Designing a minibinder for the ubiquitin-like domain of ubiquilin

The target is the ubiquitin-like domain of ubiquilin from Dictyostelium discoideum.

Target sequence: VKINIKSSTDNKFDVDVELGITVADFKKVIATKCSIPADQQRIIYSGRILKDHQTLDEIKIQDGHTVHLVKGAAPP

Starting binder, 74 residues: SRKFDIKPTKNKEELIWQGIKIYEDLLKAAKAGELGGATPFDVEAKFEAFADQVGDDNLDQANKALQDLADLAS

Here is the predicted structure of the unmutated complex.
């Protein structure tokens, strides 16, 4: 399904993923389309920061939905 | 010093968007050493606590947590 990514820096793009994947895998796909490494990504959907262990289907994200992408602190 | 015009709201999307803007500003300031003793990790921790309250629909607590995040600037 297609998920729209809205970055706070006004970059807007989409990714095509299966909803059975984890948020960790989702971040890896996003990293192929932007310069933010997966471990610096904060993804927000419906008011929640998504956790790496969750799956997109348990979050109930659907085709054509939009998530917010925010760049967080660099890892140590 | 930084000041934020926080607009209390019961709309989760508006609330989280305010938190995102404050978070990004504070994170940049913390990396630049402009928040006194507050570190980038302090900013990250406060934002995560705020977003958890928004996600749980605890909007009164979320508004308080948003203020706690913004207070890192004072």
């Amino acid at each position: 399904v297609k998920i729209n990514i809205k970055s706070s820096t006004d970059n807007k793009f989409d990714v095509d993923v299966e909803l059975g994947i984890t948020v960790a895998d989702f971040k890896k796909v996003i990293a192929t389309k932007c310069s933010i490494p997966a471990d610096q990504q904060r993804i927000i959907y419906s008011g929640r920061i998504l956790k790496d262990h969750q799956t997109l289907d348990e979050i109930k994200i659907q085709d054509g939905h939009t998530v917010h992408l925010v760049k967080g602190a660099a890892p140590p | 010093s930084r000041k934020f015009d926080i607009k209390p709201t019961k709309n989760k999307e508006e609330l989280i968007w305010q938190g995102i803007k404050i978070y990004e500003d504070l994170l940049k300031a913390a990396k630049a050493g402009e928040l006194g003793g507050a570190t980038p990790f302090d900013v990250e921790a406060k934002f995560e606590a705020f977003a958890d309250q928004v996600g749980d629909d605890n909007l009164d607590q979320a508004n308080k947590a948003l203020q706690d995040l913004a207070d890192l600037a004072s």

The target site centres on a hydrophobic patch formed by I44 and V70 on the strands and I49 on a loop. Around it lie the target's H68, S8, the basic residues K6, R42, R48 and K51, and a tail that includes G72 to A74. The binder meets this site with two helices.

All structures and binding effects described here are predicted by computation rather than measured in a laboratory. Each design is made from and compared with the incumbent, the best design so far, and every change is to the binder.

1. What does G55→D, on helix 2, do to the starting binder? Result: The design is predicted to bind more weakly and is set aside. The backbone of G55 hydrogen-bonds to target R48, so an acid here might seem attractive, but the variant cannot be placed reliably on the target. The position may have little room for a side chain.

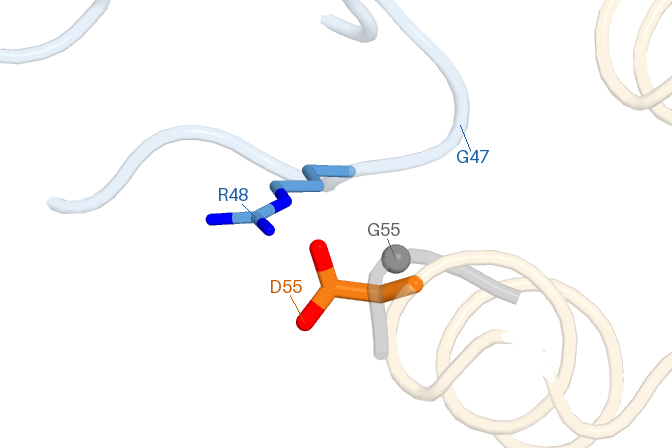
G55→D beside target G47 and R48, with the old residue in gray, the new in orange and the target's residues in blue. Only one of the repeated predictions is pictured each time, with dashes for its possible hydrogen bonds; some don't hold up in repeat predictions, and the text doesn't count them.

2. How do I20→Y, E24→V and D56→Q fare together? Result: They are predicted to destabilize the complex greatly, so the incumbent stays. In it, I20 rests on target I44, H68 and V70, E24 hydrogen-bonds to target S8, and D56 forms a salt bridge with target R48. No dependable binding mode emerges for the variant. Crowding the patch and removing two acids could each contribute.

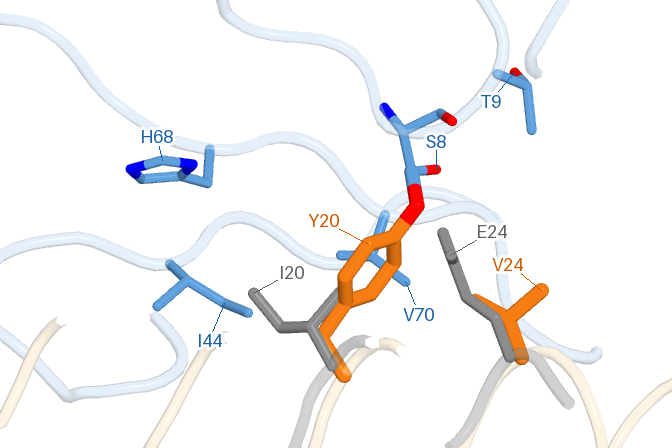
I20→Y and E24→V with target S8, T9, I44, H68 and V70.

3. What follows from W17→Q, I20→F and K31→L, all on helix 1? Result: The set is expected to hurt and is dropped. It removes the tryptophan lying against target H68 and puts a rigid ring over the central patch, while the replaced K31 only grazes the target's tail. The new placement is uncertain, so no single change can be blamed.

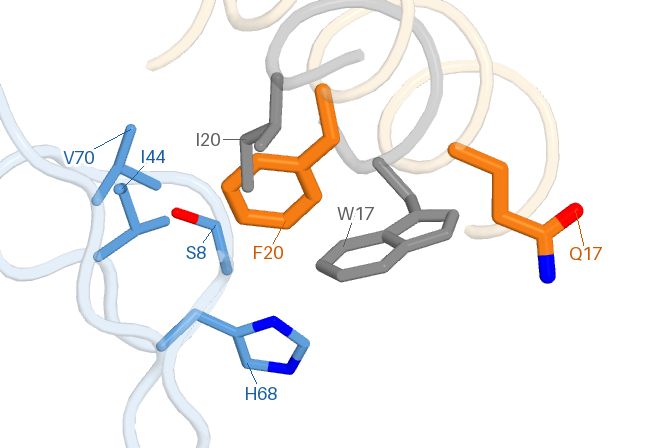
I20→F and W17→Q near target S8, I44, H68 and V70.

4. What is the effect of G55→Y? Result: Tyrosine is predicted to diminish binding, and glycine stays. The variant has no trustworthy modelled position. Since both an acid and an aromatic ring lose to glycine, the close approach of this backbone to target R48 may depend on a very small residue.

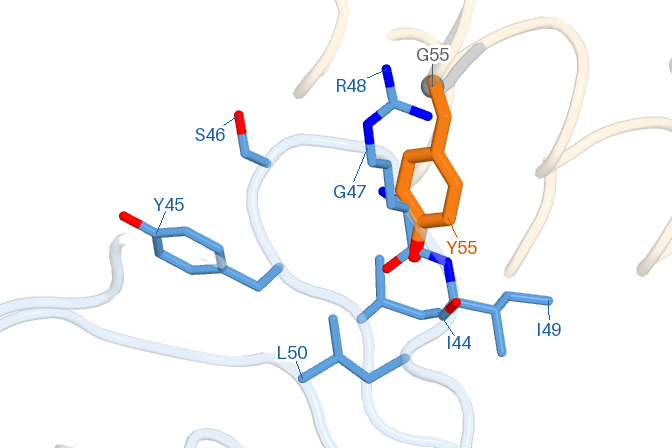
G55→Y laid onto the earlier design's pose, beside target residues I44 to L50.

5. How does a design with K12→R, E13→Q, L27→Q and K31→H compare? Result: It is inferior by the score and is not kept. In the incumbent, E13 hydrogen-bonds to target H68 and L27 covers target G72 and A73, while both lysines make only glancing contact. Losing the charge at 13 or the hydrophobic surface at 27 may matter, but the variant's contacts are too uncertain to tell.

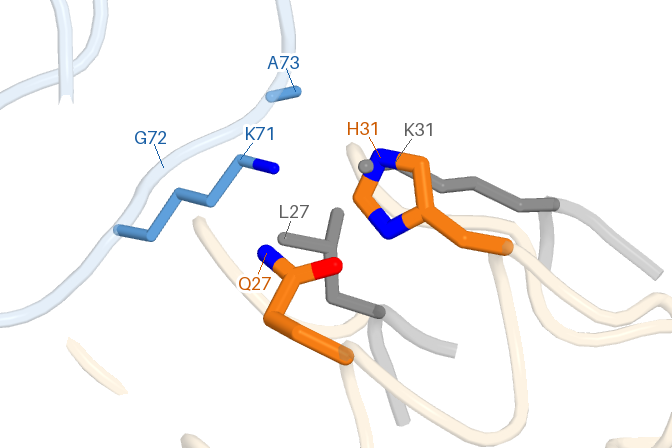
L27→Q and K31→H alongside target K71, G72 and A73.

6. What happens with K31→Y alone? Result: Predicted binding is essentially unchanged, and the incumbent remains. Lysine brushes target G72 and A73, and tyrosine brushes target A73 and A74. The ring apparently finds too little surface on these small tail residues to make a difference.

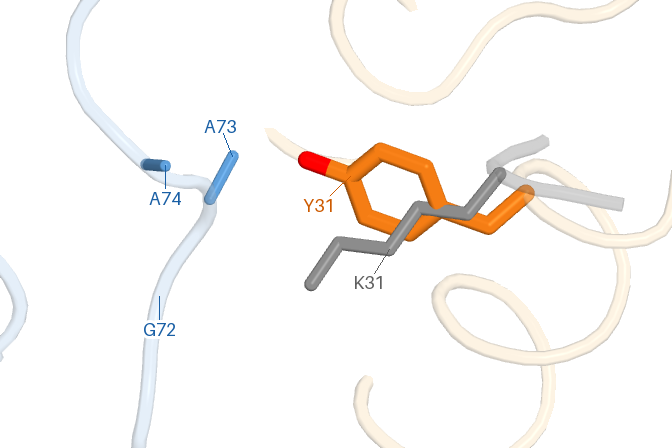
K31→Y next to target G72, A73 and A74.

7. What does E48→I, on helix 2, do? Result: This design is predicted to bind more tightly and becomes the incumbent. Both side chains lie against target I49, for which isoleucine is plausibly the better hydrophobic partner. Elsewhere, binder Y23 gains a hydrogen bond to the backbone of target K71 and binder F41 meets target A73, while binder E24 and L27 lose touch with target V70 and G72, respectively.

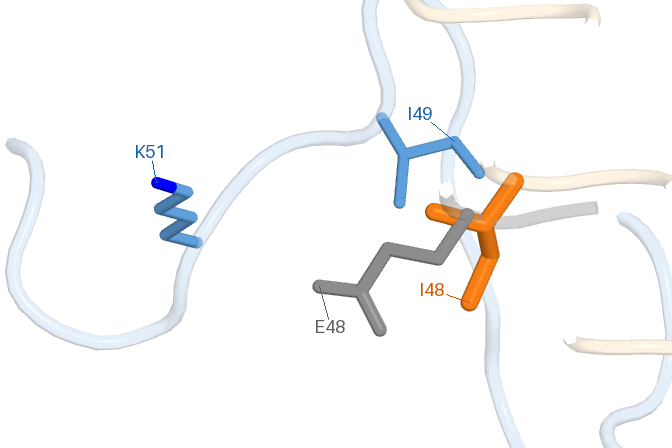
E48→I with target I49 and K51.

8. How do E13→Q, E24→Y and E44→K affect the complex? Result: They are expected to hurt badly and are discarded. The incumbent's E13 and E24 hydrogen-bond to target H68 and S8, and its E44 pairs with target R42. A lysine facing that arginine would probably be repelled, although the variant yields no reliable arrangement and the effects cannot be separated.

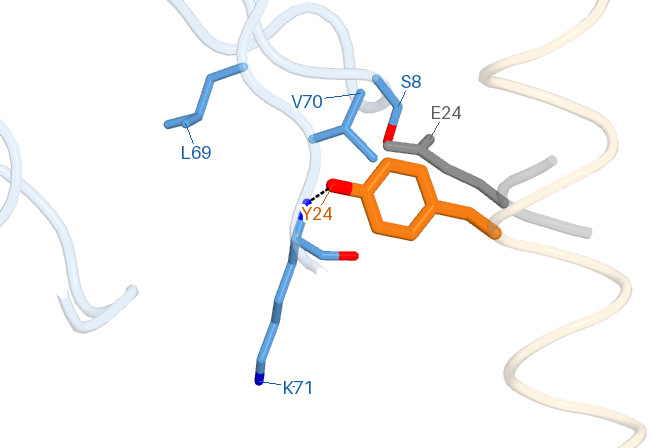
E24→Y near target S8, L69, V70 and K71.

9. What comes of combining I20→M, L27→I, I48→E and A51→V? Result: The combination is predicted to stabilize the complex, and all four changes are carried forward. M20 keeps the contacts with target I44, H68 and V70 and also reaches S8. I27 touches target G72 as well as A73. Binder V51 spreads over target I44, G47, R48 and I49, where alanine meets only I49. The restored E48 stays against target I49 and forms a salt bridge with target K51, while binder E13 gains one with target K6. Fuller packing and charge pairing may together outweigh lost hydrogen bonds to the backbone of target K71 and A73.

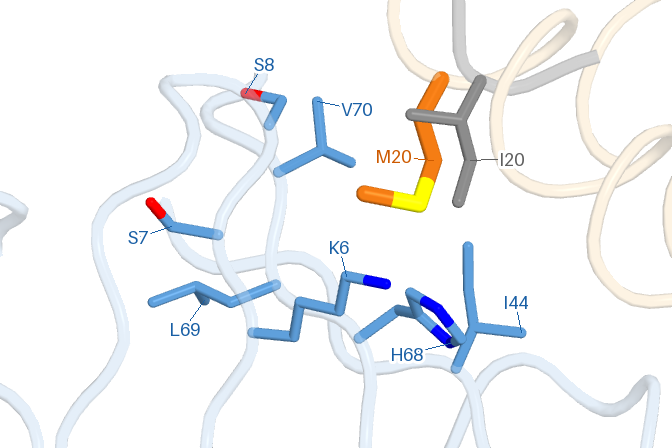
I20→M among target residues including S8, I44, H68 and V70.

10. Where do E13→P, E24→R and E48→N leave the design? Result: It is far inferior by the score, and the incumbent stands. The replaced glutamates engage target K6 and H68, S8, and I49 and K51, respectively. The variant finds no convincing fit. Proline may disturb helix 1, and giving up acids probably suits this basic site poorly.

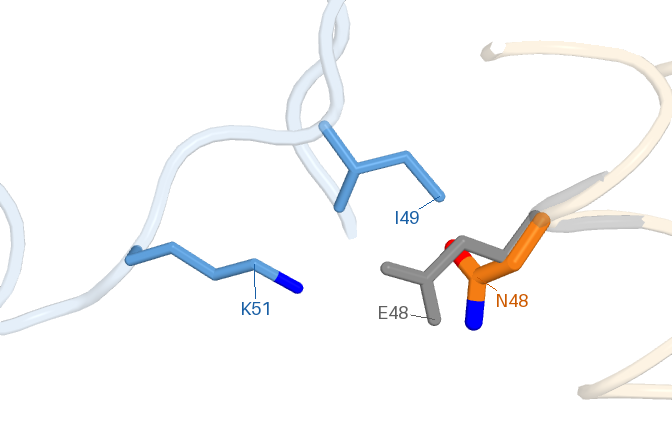
E48→N laid onto the earlier design's pose, with target I49 and K51.

11. How does D56→W, on helix 2, fare? Result: It is predicted to diminish binding sharply, so aspartate is retained. The salt bridge with target R48 gives way to a faint touch, and binder I16 loses contact with target I44. Tryptophan can stack against arginine, but here it seems unable to substitute for the charge pair.

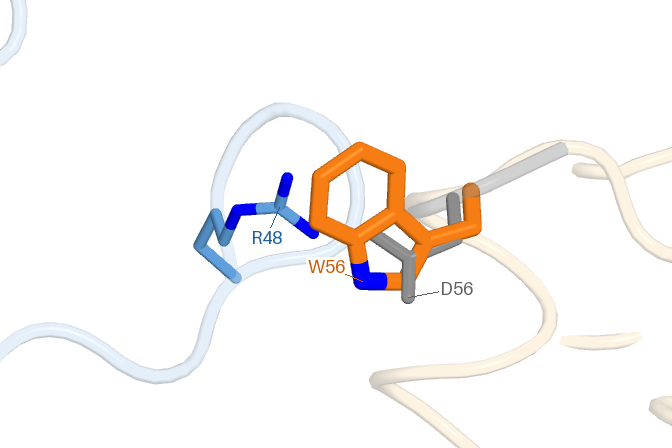
D56→W beside target R48.

12. What is the outcome of D25→E, K31→E and E44→D? Result: These changes are predicted to boost binding, giving a new incumbent. Whereas K31 has no steady partner, E31 rests on target A73 and hydrogen-bonds to the backbone of A74. The shorter D44 preserves the salt bridge with target R42, and position 25 makes no lasting contact in either form. Binder P40 also meets target A73, while binder V51 leaves target I44. A better hold on the tail is a plausible cause, though no change is tested alone.

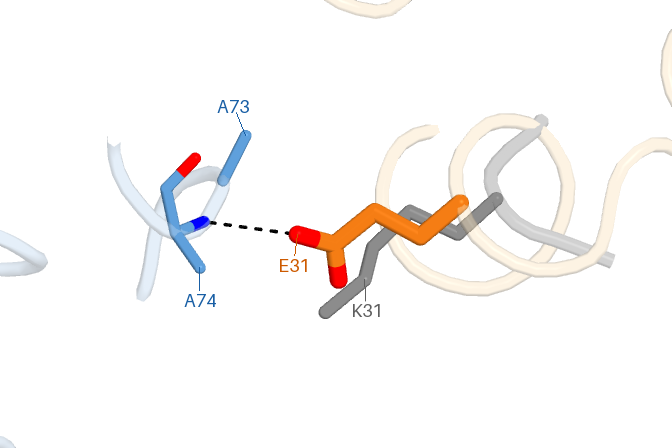
K31→E with target A73 and A74.

13. What do W17→E, I27→L and D52→E do? Result: The design is predicted to bind much more weakly and is rejected. In the incumbent, W17 lies across target K6, S7, S8 and D10, whereas glutamate offers only a salt bridge with K6. L27 keeps the contacts with target G72 and A73, and E52, like D52, pairs with target R48. Losing the broad ring is a likely cost, although binder E31 and P40 also let go of the tail.

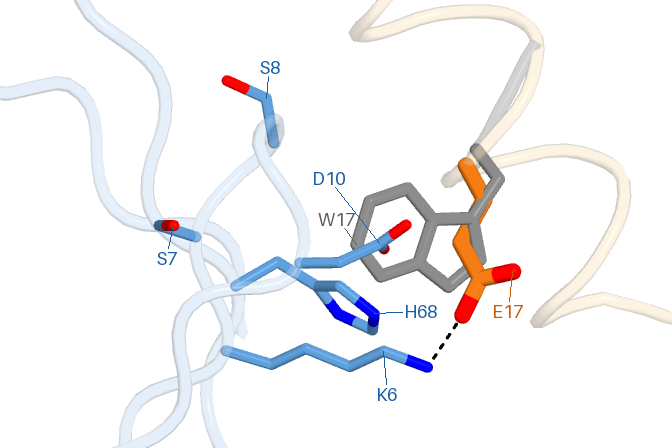
W17→E near target K6, S7, S8, D10 and H68.

14. How does the complex respond to V51→K? Result: The change is predicted to destabilize it severely, and valine stays. Valine nestles against target G47, R48 and I49, while the lysine variant cannot be positioned with confidence. A long, positive side chain probably fits poorly in a snug spot beside an arginine.

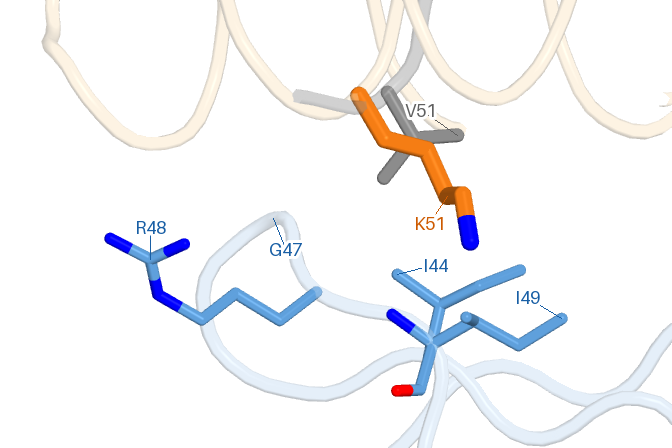
V51→K with target I44, G47, R48 and I49.

15. What happens with M20→I, Y23→K, E31→A and D56→N? Result: Together they are expected to hurt greatly, and none is kept. I20 holds target H68 and V70 but lacks methionine's reach to S8 and I44. K23 keeps target V70 and hydrogen-bonds to the backbone of K71, but gives up tyrosine's contacts with R42 and G72. Binder A31 loses the tail, and N56 loses the salt bridge with target R48. The cost may be spread across these losses.

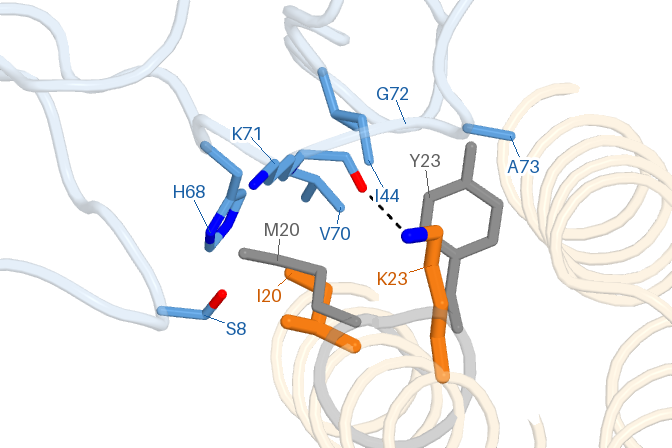
M20→I and Y23→K with target S8, I44, H68 and V70 to A73.

16. What does G55→Q do to the incumbent? Result: Much weaker binding is predicted, so the change is dropped. Glycine here only skims target S46, G47 and R48. Glutamine presses against the last two, but binder D56 loses its salt bridge with target R48. The added side chain may disrupt that pairing, and a new bridge from binder E48 to target R42 apparently does not compensate.

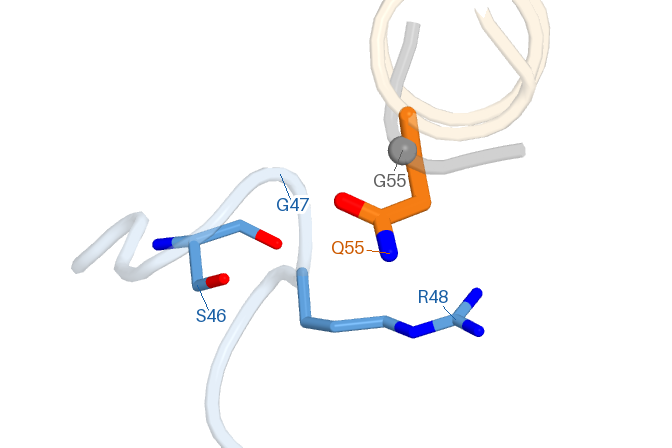
G55→Q beside target S46, G47 and R48.

17. How do F47→L, E48→W, V51→L and G55→D, all on helix 2, turn out? Result: By the score the design is far inferior, and the incumbent is unchanged. The binder sits differently on the target. F47 covers target I44, I49 and V70, but L47 touches only V70. W48 leaves target I49 and K51 for Q40 to R42, K71 and G72. L51 shifts onto target R42, I44 and I49, and D55 pairs with target R42 and K51. These new contacts seem a poor exchange for the original fit.

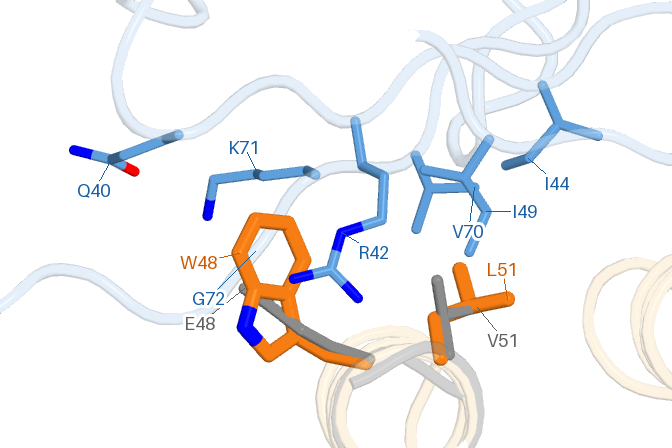
E48→W and V51→L, with the old binder laid onto the new pose, near target Q40, R42, I44, I49 and V70 to G72.

The best design overall is design 12, which is predicted to bind far more tightly than the starting binder and has a confidently modelled interface. It carries I20→M, D25→E, L27→I, K31→E, E44→D and A51→V, with position 48 back at its original glutamate.

Final sequence: SRKFDIKPTKNKEELIWQGMKIYEELIKAAEAGELGGATPFDVDAKFEAFVDQVGDDNLDQANKALQDLADLAS

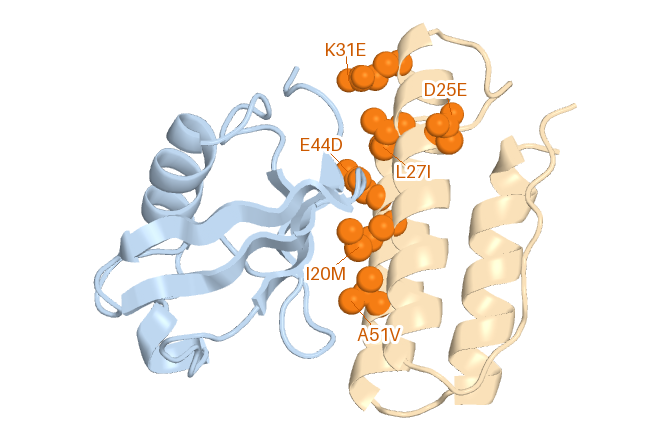
The whole final complex, with the target in pale blue, the binder in pale orange and side chains that differ from the start as orange spheres.

The predictions favor a binder with a hydrophobic centre and an acidic rim. In the centre, flexible M20 and aromatic F47 cover target I44 and V70, and compact V51 fits against target I49. To the sides, the broad ring of W17 lies over the target's S8 region, Y23 spans target R42, V70 and G72, and I27 and E31 hold the tail. On the rim, binder E13, D44 and E48 pair with target K6, R42 and K51, respectively, binder D52 and D56 share target R48, and binder E24 hydrogen-bonds to target S8. Binder position 48 also accepts isoleucine.

Single changes give the clearest guidance on what to avoid: aspartate, tyrosine or glutamine in place of G55, tryptophan in place of D56, and lysine in place of V51. Less certainly, because the changes come in groups, the predictions also disfavor aromatic rings at binder position 20, loss of the rings at 17, 23 and 47, and positive charges in place of the rim's acids.